User: My target is a sensor histidine kinase from Bacillaceae, possibly just one domain of it.

Target sequence: MTQNVADPVVQGMLQGKINQGNELAIDISIHPDSQLNHQYHGIKQEALITGLGNMLENAIESVKHNQEEEKQITIFFTDLGDDVVMEVDDSGPGITEEDATYIFEQGYSTKEKENGGTGLALSRHIVRQAGGEIMLEEGEMGGACFVMIIPKNGGNIDE

Starting minibinder, 81 residues: MTLKEEVKKAIETGDELEPISLFGDLDSEPRPVIRRNKATGKLETGVFAPISPEAFAALSEEEQDKLLDRIAELIEEAEAQ

A model of the two together, with the target as the first chain:
Amino acid sequence: MTQNVADPVVQGMLQGKINQGNELAIDISIHPDSQLNHQYHGIKQEALITGLGNMLENAIESVKHNQEEEKQITIFFTDLGDDVVMEVDDSGPGITEEDATYIFEQGYSTKEKENGGTGLALSRHIVRQAGGEIMLEEGEMGGACFVMIIPKNGGNIDE
Amino acid sequence: MTLKEEVKKAIETGDELEPISLFGDLDSEPRPVIRRNKATGKLETGVFAPISPEAFAALSEEEQDKLLDRIAELIEEAEAQ
Repeated sequence: MTQNVADPVVQGMLQGKINQGNELAIDISIHPDSQLNHQYHGIKQEALITGLGNMLENAIESVKHNQEEEKQITIFFTDLGDDVVMEVDDSGPGITEEDATYIFEQGYSTKEKENGGTGLALSRHIVRQAGGEIMLEEGEMGGACFVMIIPKNGGNIDE
Repeated sequence: MTLKEEVKKAIETGDELEPISLFGDLDSEPRPVIRRNKATGKLETGVFAPISPEAFAALSEEEQDKLLDRIAELIEEAEAQ
């Protein structure tokens, strides 16, 4: 079940989120083509941990009140190319185009959720410090799909 | 419609053009990235071009044209597998 994740800090965070989802009866699965073959350090690792963790937290918040058969999250990641790419696809209600312009702003909350929008603003900031980006796309399950792209080299030859 | 015109329209409207990831606020060069193609389910080389509609509109016509040429070039290279 666990995919090959060479970075132990990323692996531990990912397993922790999967366990959290299981406690809420959420089916969190890793796409079989996923792989993370390298270890990351410094700002790159911080961005991966913060970005992936917050994308997963938002997906969990999006589906945790759904009917059991509608509590699904699919994670895909790869570092085969020159970038690390991570995607979190959920079966939640999705995000309207109107709300999409606000989800990365500090203080955003769709209702009484305590950390959804605030976490994305900070996460995007940290990911951008690593030279990457977090984006929102329409998910395959009718929900949201958050995508994070981080270059392996931050534009600096010494990594 | 030419590929270059399609790319321009996608940037200006904020629409995705599979396999391209066009959105972002970064001031960085377009580049190839490996992503999962949602329509086919397979890993493919796509193009990451992190420019917003506002940032694109702020470029000169010459800069816009060069950017569109580069993106179209990358798309063609990715499709030539």

What is the site like?

Model: It consists mostly of strands and their adjoining loops, mixing acidic and hydrophobic side chains. All structures and binding outcomes here are computed predictions rather than measurements.

User: What happens with asparagine in place of Glu16 and threonine in place of Ser52? Both are in binder loops: Glu16 lies against target Glu137, and Ser52 has no lasting target contact.

Model: The pair is computed to be neutral, so the starting design stays. Asn16 trades a like-charge contact for a hydrogen bond to target Glu137, without evident benefit.

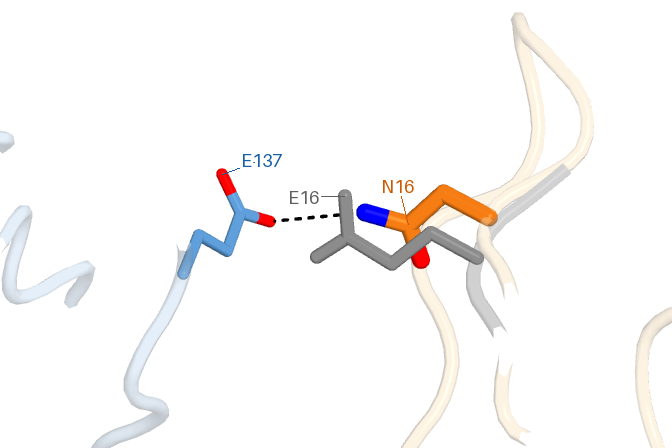
Asparagine (orange) in place of Glu16 (gray), with target Glu137 (blue). Each close-up shows one of several predicted models, with close polar atoms joined by dashes; the text counts only contacts that most of the models share.

User: And glycine in place of Phe23, with isoleucine in place of Leu43? Loop residue Phe23 grazes target Glu133 and Met135, while strand residue Leu43 rests on target Asp33 and Phe76.

Model: This design is computed to be favorable and becomes the best design so far. Both positions keep their partners, and binder Glu16 gains a hydrogen bond to the backbone of target Glu138. Glycine may relax the loop and isoleucine may suit the strand, but this pair cannot separate their effects.

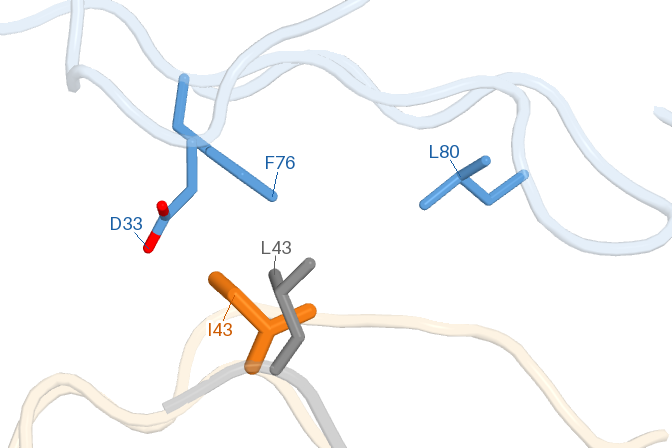
Isoleucine in place of Leu43, with target Asp33, Phe76 and Leu80.

User: What about tyrosine in place of Asp25, a loop residue salt-bridged to target Arg128?

Model: It is computed to make little difference and is dropped. Tyr25 lies against target Arg128 and makes a backbone hydrogen bond to target Glu133, perhaps offsetting the lost salt bridge.

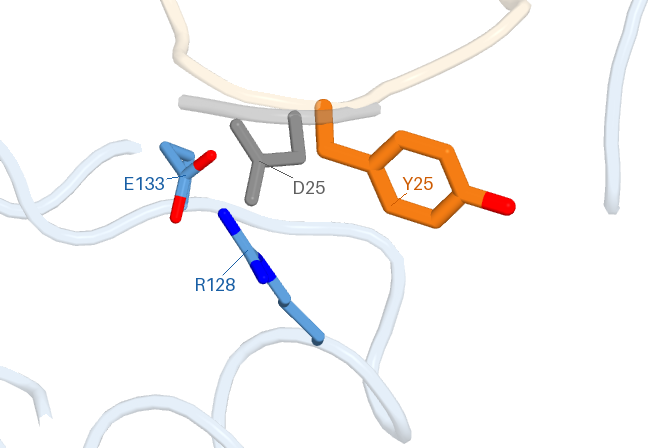
Tyrosine in place of Asp25, with target Arg128 and Glu133.

User: How about arginine in place of Gly24 and proline in place of Ile34? Gly24 skims target Arg124, Arg128 and Glu133 from a loop, and strand residue Ile34 sits against target Thr78, Leu80 and Gly81.

Model: Together they are computed to be strongly unfavorable, and the binder cannot be placed reliably. Proline lacks a backbone amide hydrogen and may disrupt the strand, though Arg24 could also repel the target's arginines.

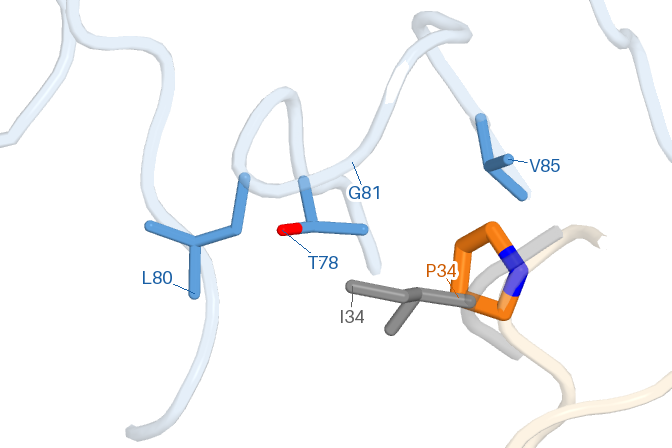
Proline in place of Ile34, overlaid on the earlier pose, with target Thr78, Leu80, Gly81 and Val85.

User: Consider alanine in place of Glu16 and methionine in place of Phe48. Glu16 contacts target Glu137 and Glu138, and strand residue Phe48 covers target Glu133, Met135 and Ile149.

Model: That combination is computed to be unfavorable. Met48 keeps the same partners, but Ala16 loses the hydrogen bond to target Glu138. Either that loss or the missing aromatic ring could be responsible.

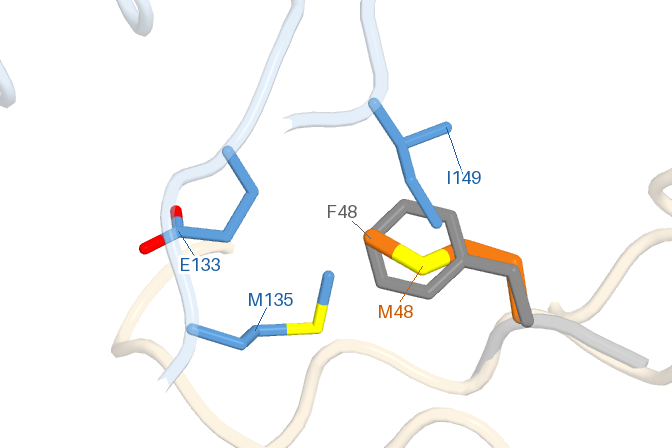
Methionine in place of Phe48, with target Glu133, Met135 and Ile149.

User: What of glutamine in place of Glu16, beside those same glutamates, plus methionine in place of Leu26, a loop residue brushing target Gly132 and Glu133?

Model: The result is computed to be neutral, and neither is kept. Gln16 still touches target Glu137, while Met26 makes no lasting contact. Shedding repulsion at position 16 may balance losing its hydrogen bond.

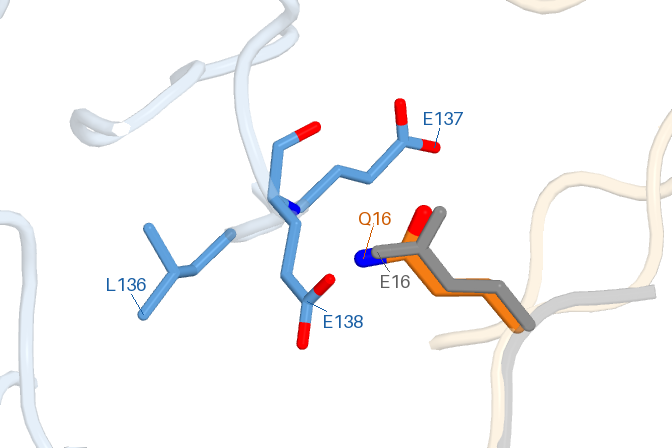
Glutamine in place of Glu16, with target Leu136, Glu137 and Glu138.

User: And asparagine in place of Arg31, with methionine in place of Arg36? On one binder strand, Arg31 forms a salt bridge with target Asp83, and Arg36 forms one with target Glu140 while lying on target His31 and Phe76.

Model: This design is computed to be highly unfavorable, with no dependable pose. Removing both positive charges probably costs attraction to the acidic surface, though neither substitution can be blamed alone.

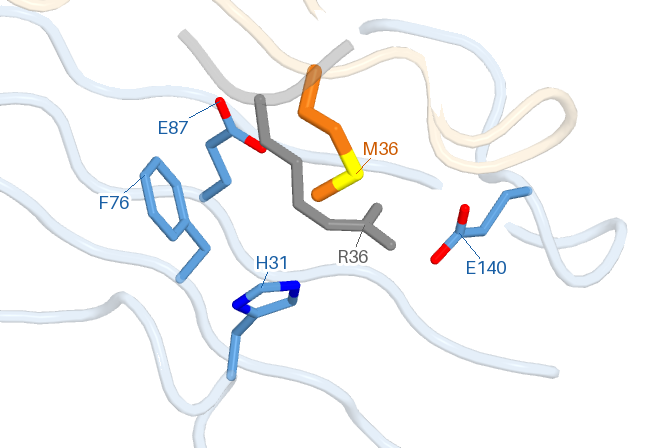
Methionine in place of Arg36, overlaid on the earlier pose, with target His31, Phe76, Glu87 and Glu140.

User: What about glutamine in place of both Ser21 and Lys38? Strand residue Ser21 grazes target Met135, Glu137 and Ile149. Loop residue Lys38 forms a salt bridge with target Glu137 and touches target Cys145.

Model: The substitutions are computed to be unfavorable. Gln21 remains peripheral, and Gln38 hydrogen-bonds to target Glu137 and the backbone of target Glu140. These neutral bonds may be a poor exchange for a charge pair.

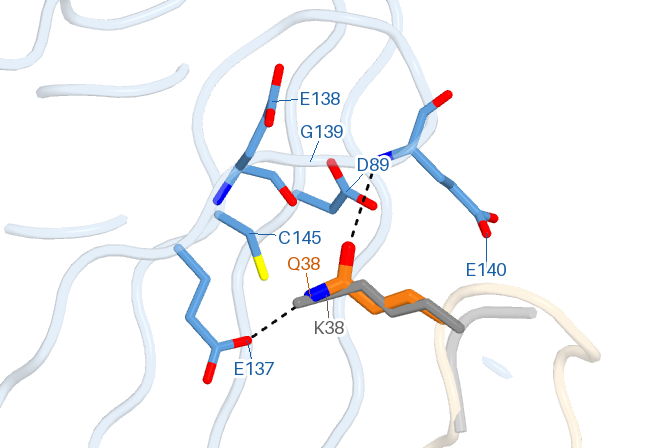
Glutamine in place of Lys38, with target Glu137, Glu138, Glu140 and Cys145.

User: How does phenylalanine in place of Leu26 fare with valine in place of Arg31? Leu26 lightly touches target Gly132 and Glu133, and Arg31 pairs with target Asp83.

Model: It is computed to be unfavorable by a wide margin. Phe26 settles against target Glu133, but Val31 hardly reaches target Asp83. The lost salt bridge is the likelier cause, although it is not isolated.

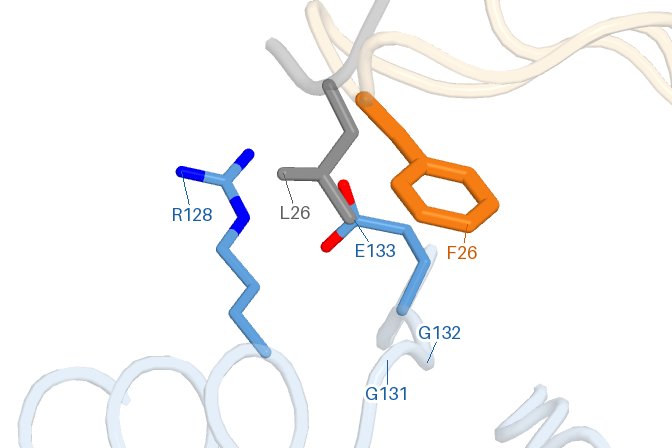
Phenylalanine in place of Leu26, with target Arg128, Gly132 and Glu133.

User: Take isoleucine in place of Arg31, the partner of target Asp83, and tyrosine in place of Arg35. From the same strand, Arg35 forms salt bridges with target Glu87 and Glu137 and rests on target Val147.

Model: The pair is computed to be very unfavorable, leaving the binder's placement uncertain. Neither new side chain is charged, which suggests that this strand relies on pairing with the target's carboxylates.

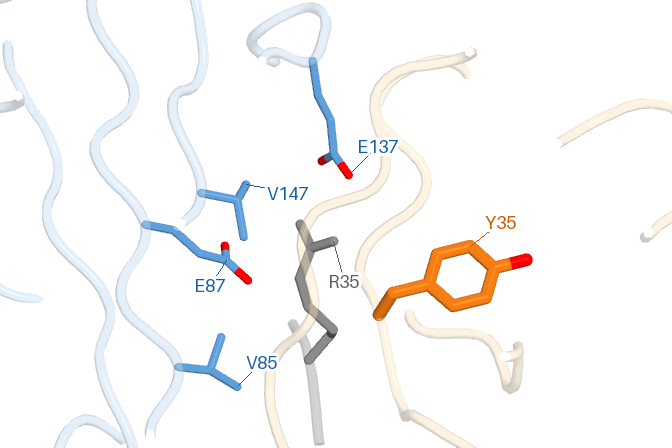
Tyrosine in place of Arg35, overlaid on the earlier pose, with target Val85, Glu87, Glu137 and Val147.

User: What about glutamate in place of Arg36, which lies on target His31 and Phe76 and pairs with target Glu140?

Model: The reversal is computed to be neutral, so Arg36 stays. Glu36 keeps both ring contacts and makes a backbone hydrogen bond to target Glu87 despite their like charges. Binder Lys38 gains a salt bridge to that glutamate, possibly compensating. Packing may matter more than charge at position 36.

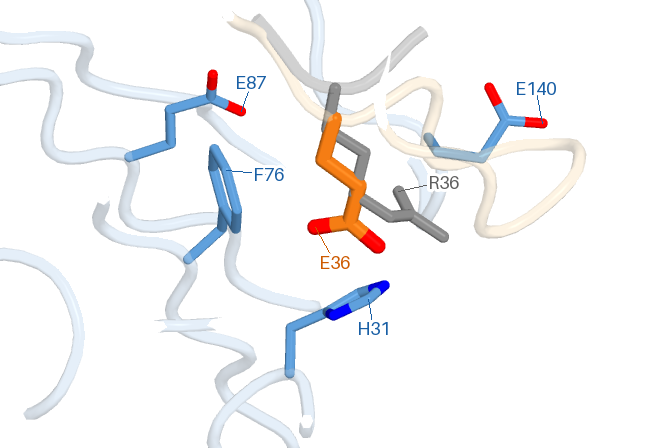
Glutamate in place of Arg36, with target His31, Phe76, Glu87 and Glu140.

User: And phenylalanine in place of Gly23, which only skims target Glu133 and Met135?

Model: Restoring the ring is computed to be unfavorable. Phe23 touches those residues just as faintly, so glycine's advantage may lie in the loop shapes it permits.

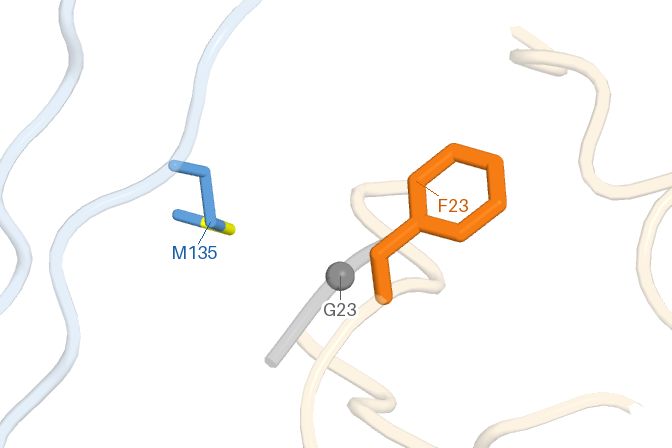
Phenylalanine in place of Gly23, with target Met135.

User: What does methionine in place of Leu22 do? That strand residue grazes target Met135.

Model: It is computed to be favorable and joins the best design so far. Met22 also just grazes target Met135, while binder Val33 gains contact with target Ile149. A subtle shift in seating is possible, but that contact also appears in neutral designs, so the contacts do not explain the gain.

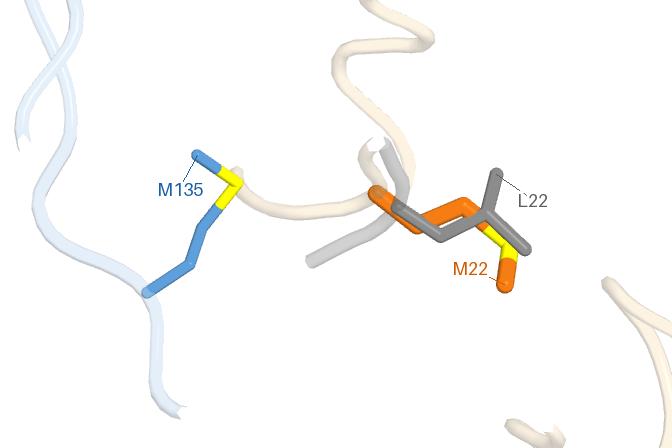
Methionine in place of Leu22, with target Met135.

User: How about leucine in place of Gly23 and alanine in place of Gly41? Gly23 brushes target Glu133 and Met135, and strand residue Gly41 brushes target His31.

Model: This design is computed to be markedly unfavorable. Leu23 only skims target Met135, and Ala41 has no lasting contact. Either position may need glycine's backbone freedom.

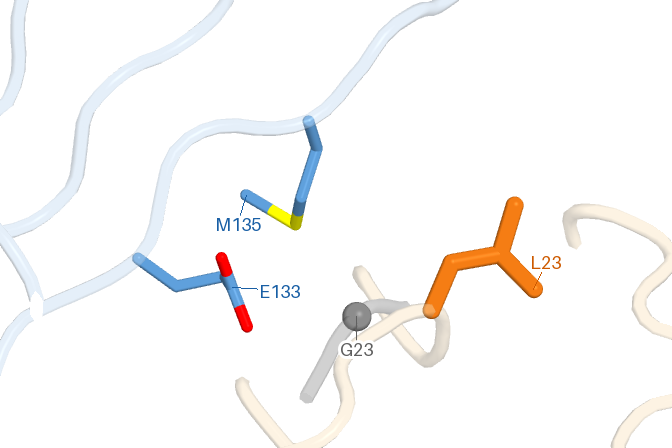
Leucine in place of Gly23, with target Glu133 and Met135.

User: Consider tyrosine in place of Phe48 and valine in place of Ile75. Phe48 covers target Glu133, Met135 and Ile149, while helix residue Ile75 has no lasting target contact.

Model: The two are computed to be favorable, and both carry forward. Tyr48 stays on target Met135 and Ile149 but leaves target Glu133. Its ring preserves hydrophobic packing, though the contacts reveal no clear reason for the gain, and Val75 may contribute.

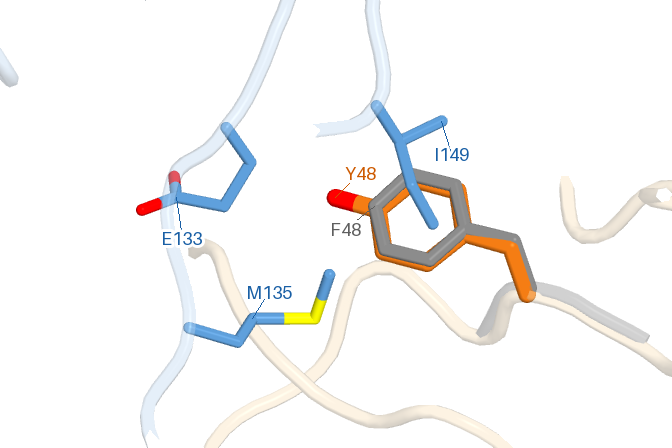
Tyrosine in place of Phe48, with target Glu133, Met135 and Ile149.

User: What about arginine in place of Glu16? The glutamate lies against target Glu137 and Glu138, hydrogen-bonding to the latter's backbone.

Model: The substitution is computed to be unfavorable. Arg16 gains a salt bridge to target Glu137, yet both it and binder Lys38 lack the earlier hydrogen bonds to target Glu138. Those may outweigh the new charge pair.

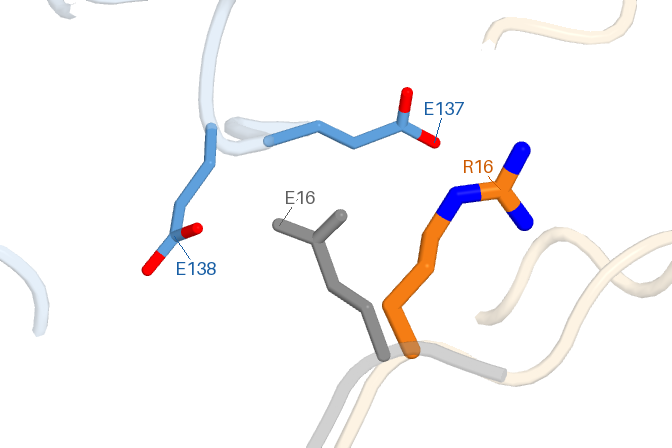
Arginine in place of Glu16, with target Glu137 and Glu138.

User: And phenylalanine in place of Gly23, with leucine in place of Ile43? Gly23 grazes target Glu133 and Met135, and Ile43 now contacts target His31, Asp33 and Phe76.

Model: The double reversion is computed to be strongly unfavorable. Phe23 rests on target Met135, but Leu43 retains only target Phe76. The drop exceeds that for Phe23 alone, hinting that isoleucine fits better, although the surrounding design has also changed.

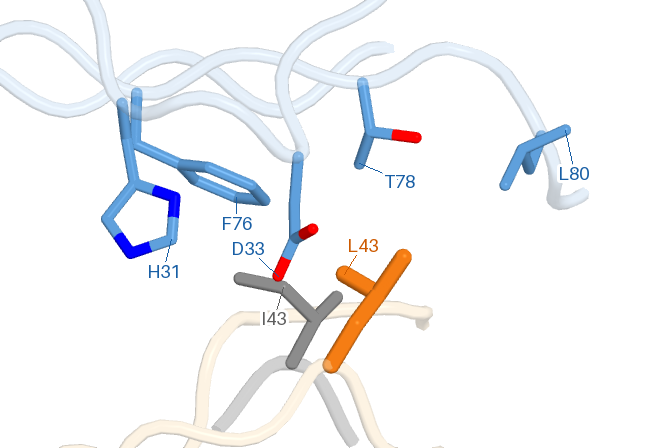
Leucine in place of Ile43, with target His31, Asp33 and Phe76.

User: Which design is best overall?

Model: It carries Met22, Gly23, Ile43, Tyr48 and Val75, and is computed to be far more favorable than the start.

Its sequence: MTLKEEVKKAIETGDELEPISMGGDLDSEPRPVIRRNKATGKIETGVYAPISPEAFAALSEEEQDKLLDRIAELVEEAEAQ

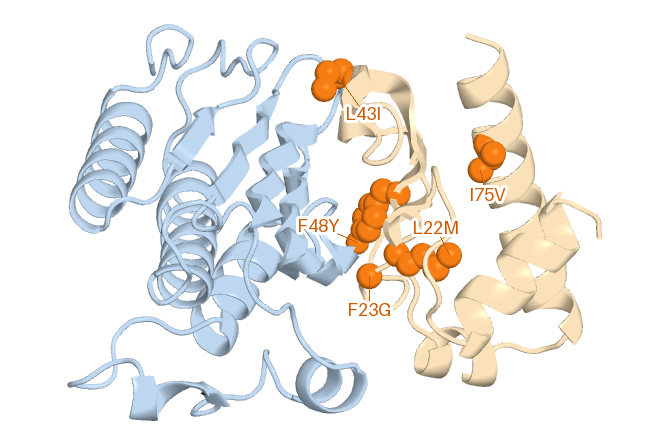
The final complex, with the target pale blue, the binder pale orange and side chains that differ from the start as orange spheres.

User: What does this target want from a binder?

Model: The predictions favor positive side chains facing its carboxylates: binder Arg31 at target Asp83, binder Arg35 at target Glu87 and Glu137, and binder Lys38 at target Glu137. That evidence comes from paired substitutions, and charge is no universal guide, since binder position 36 tolerates glutamate and position 16 prefers glutamate to arginine.

Around those charges, they favor branched hydrophobic residues, with binder Ile34 on target Thr78 and Leu80 and binder Ile43 on target Phe76, plus an aromatic ring at binder position 48 over target Met135 and Ile149. At the binder's rim, they prefer Met22 and Gly23 despite their faint contacts.

They disfavor bulk at binder position 23, and designs that remove Arg31 or put proline into its strand.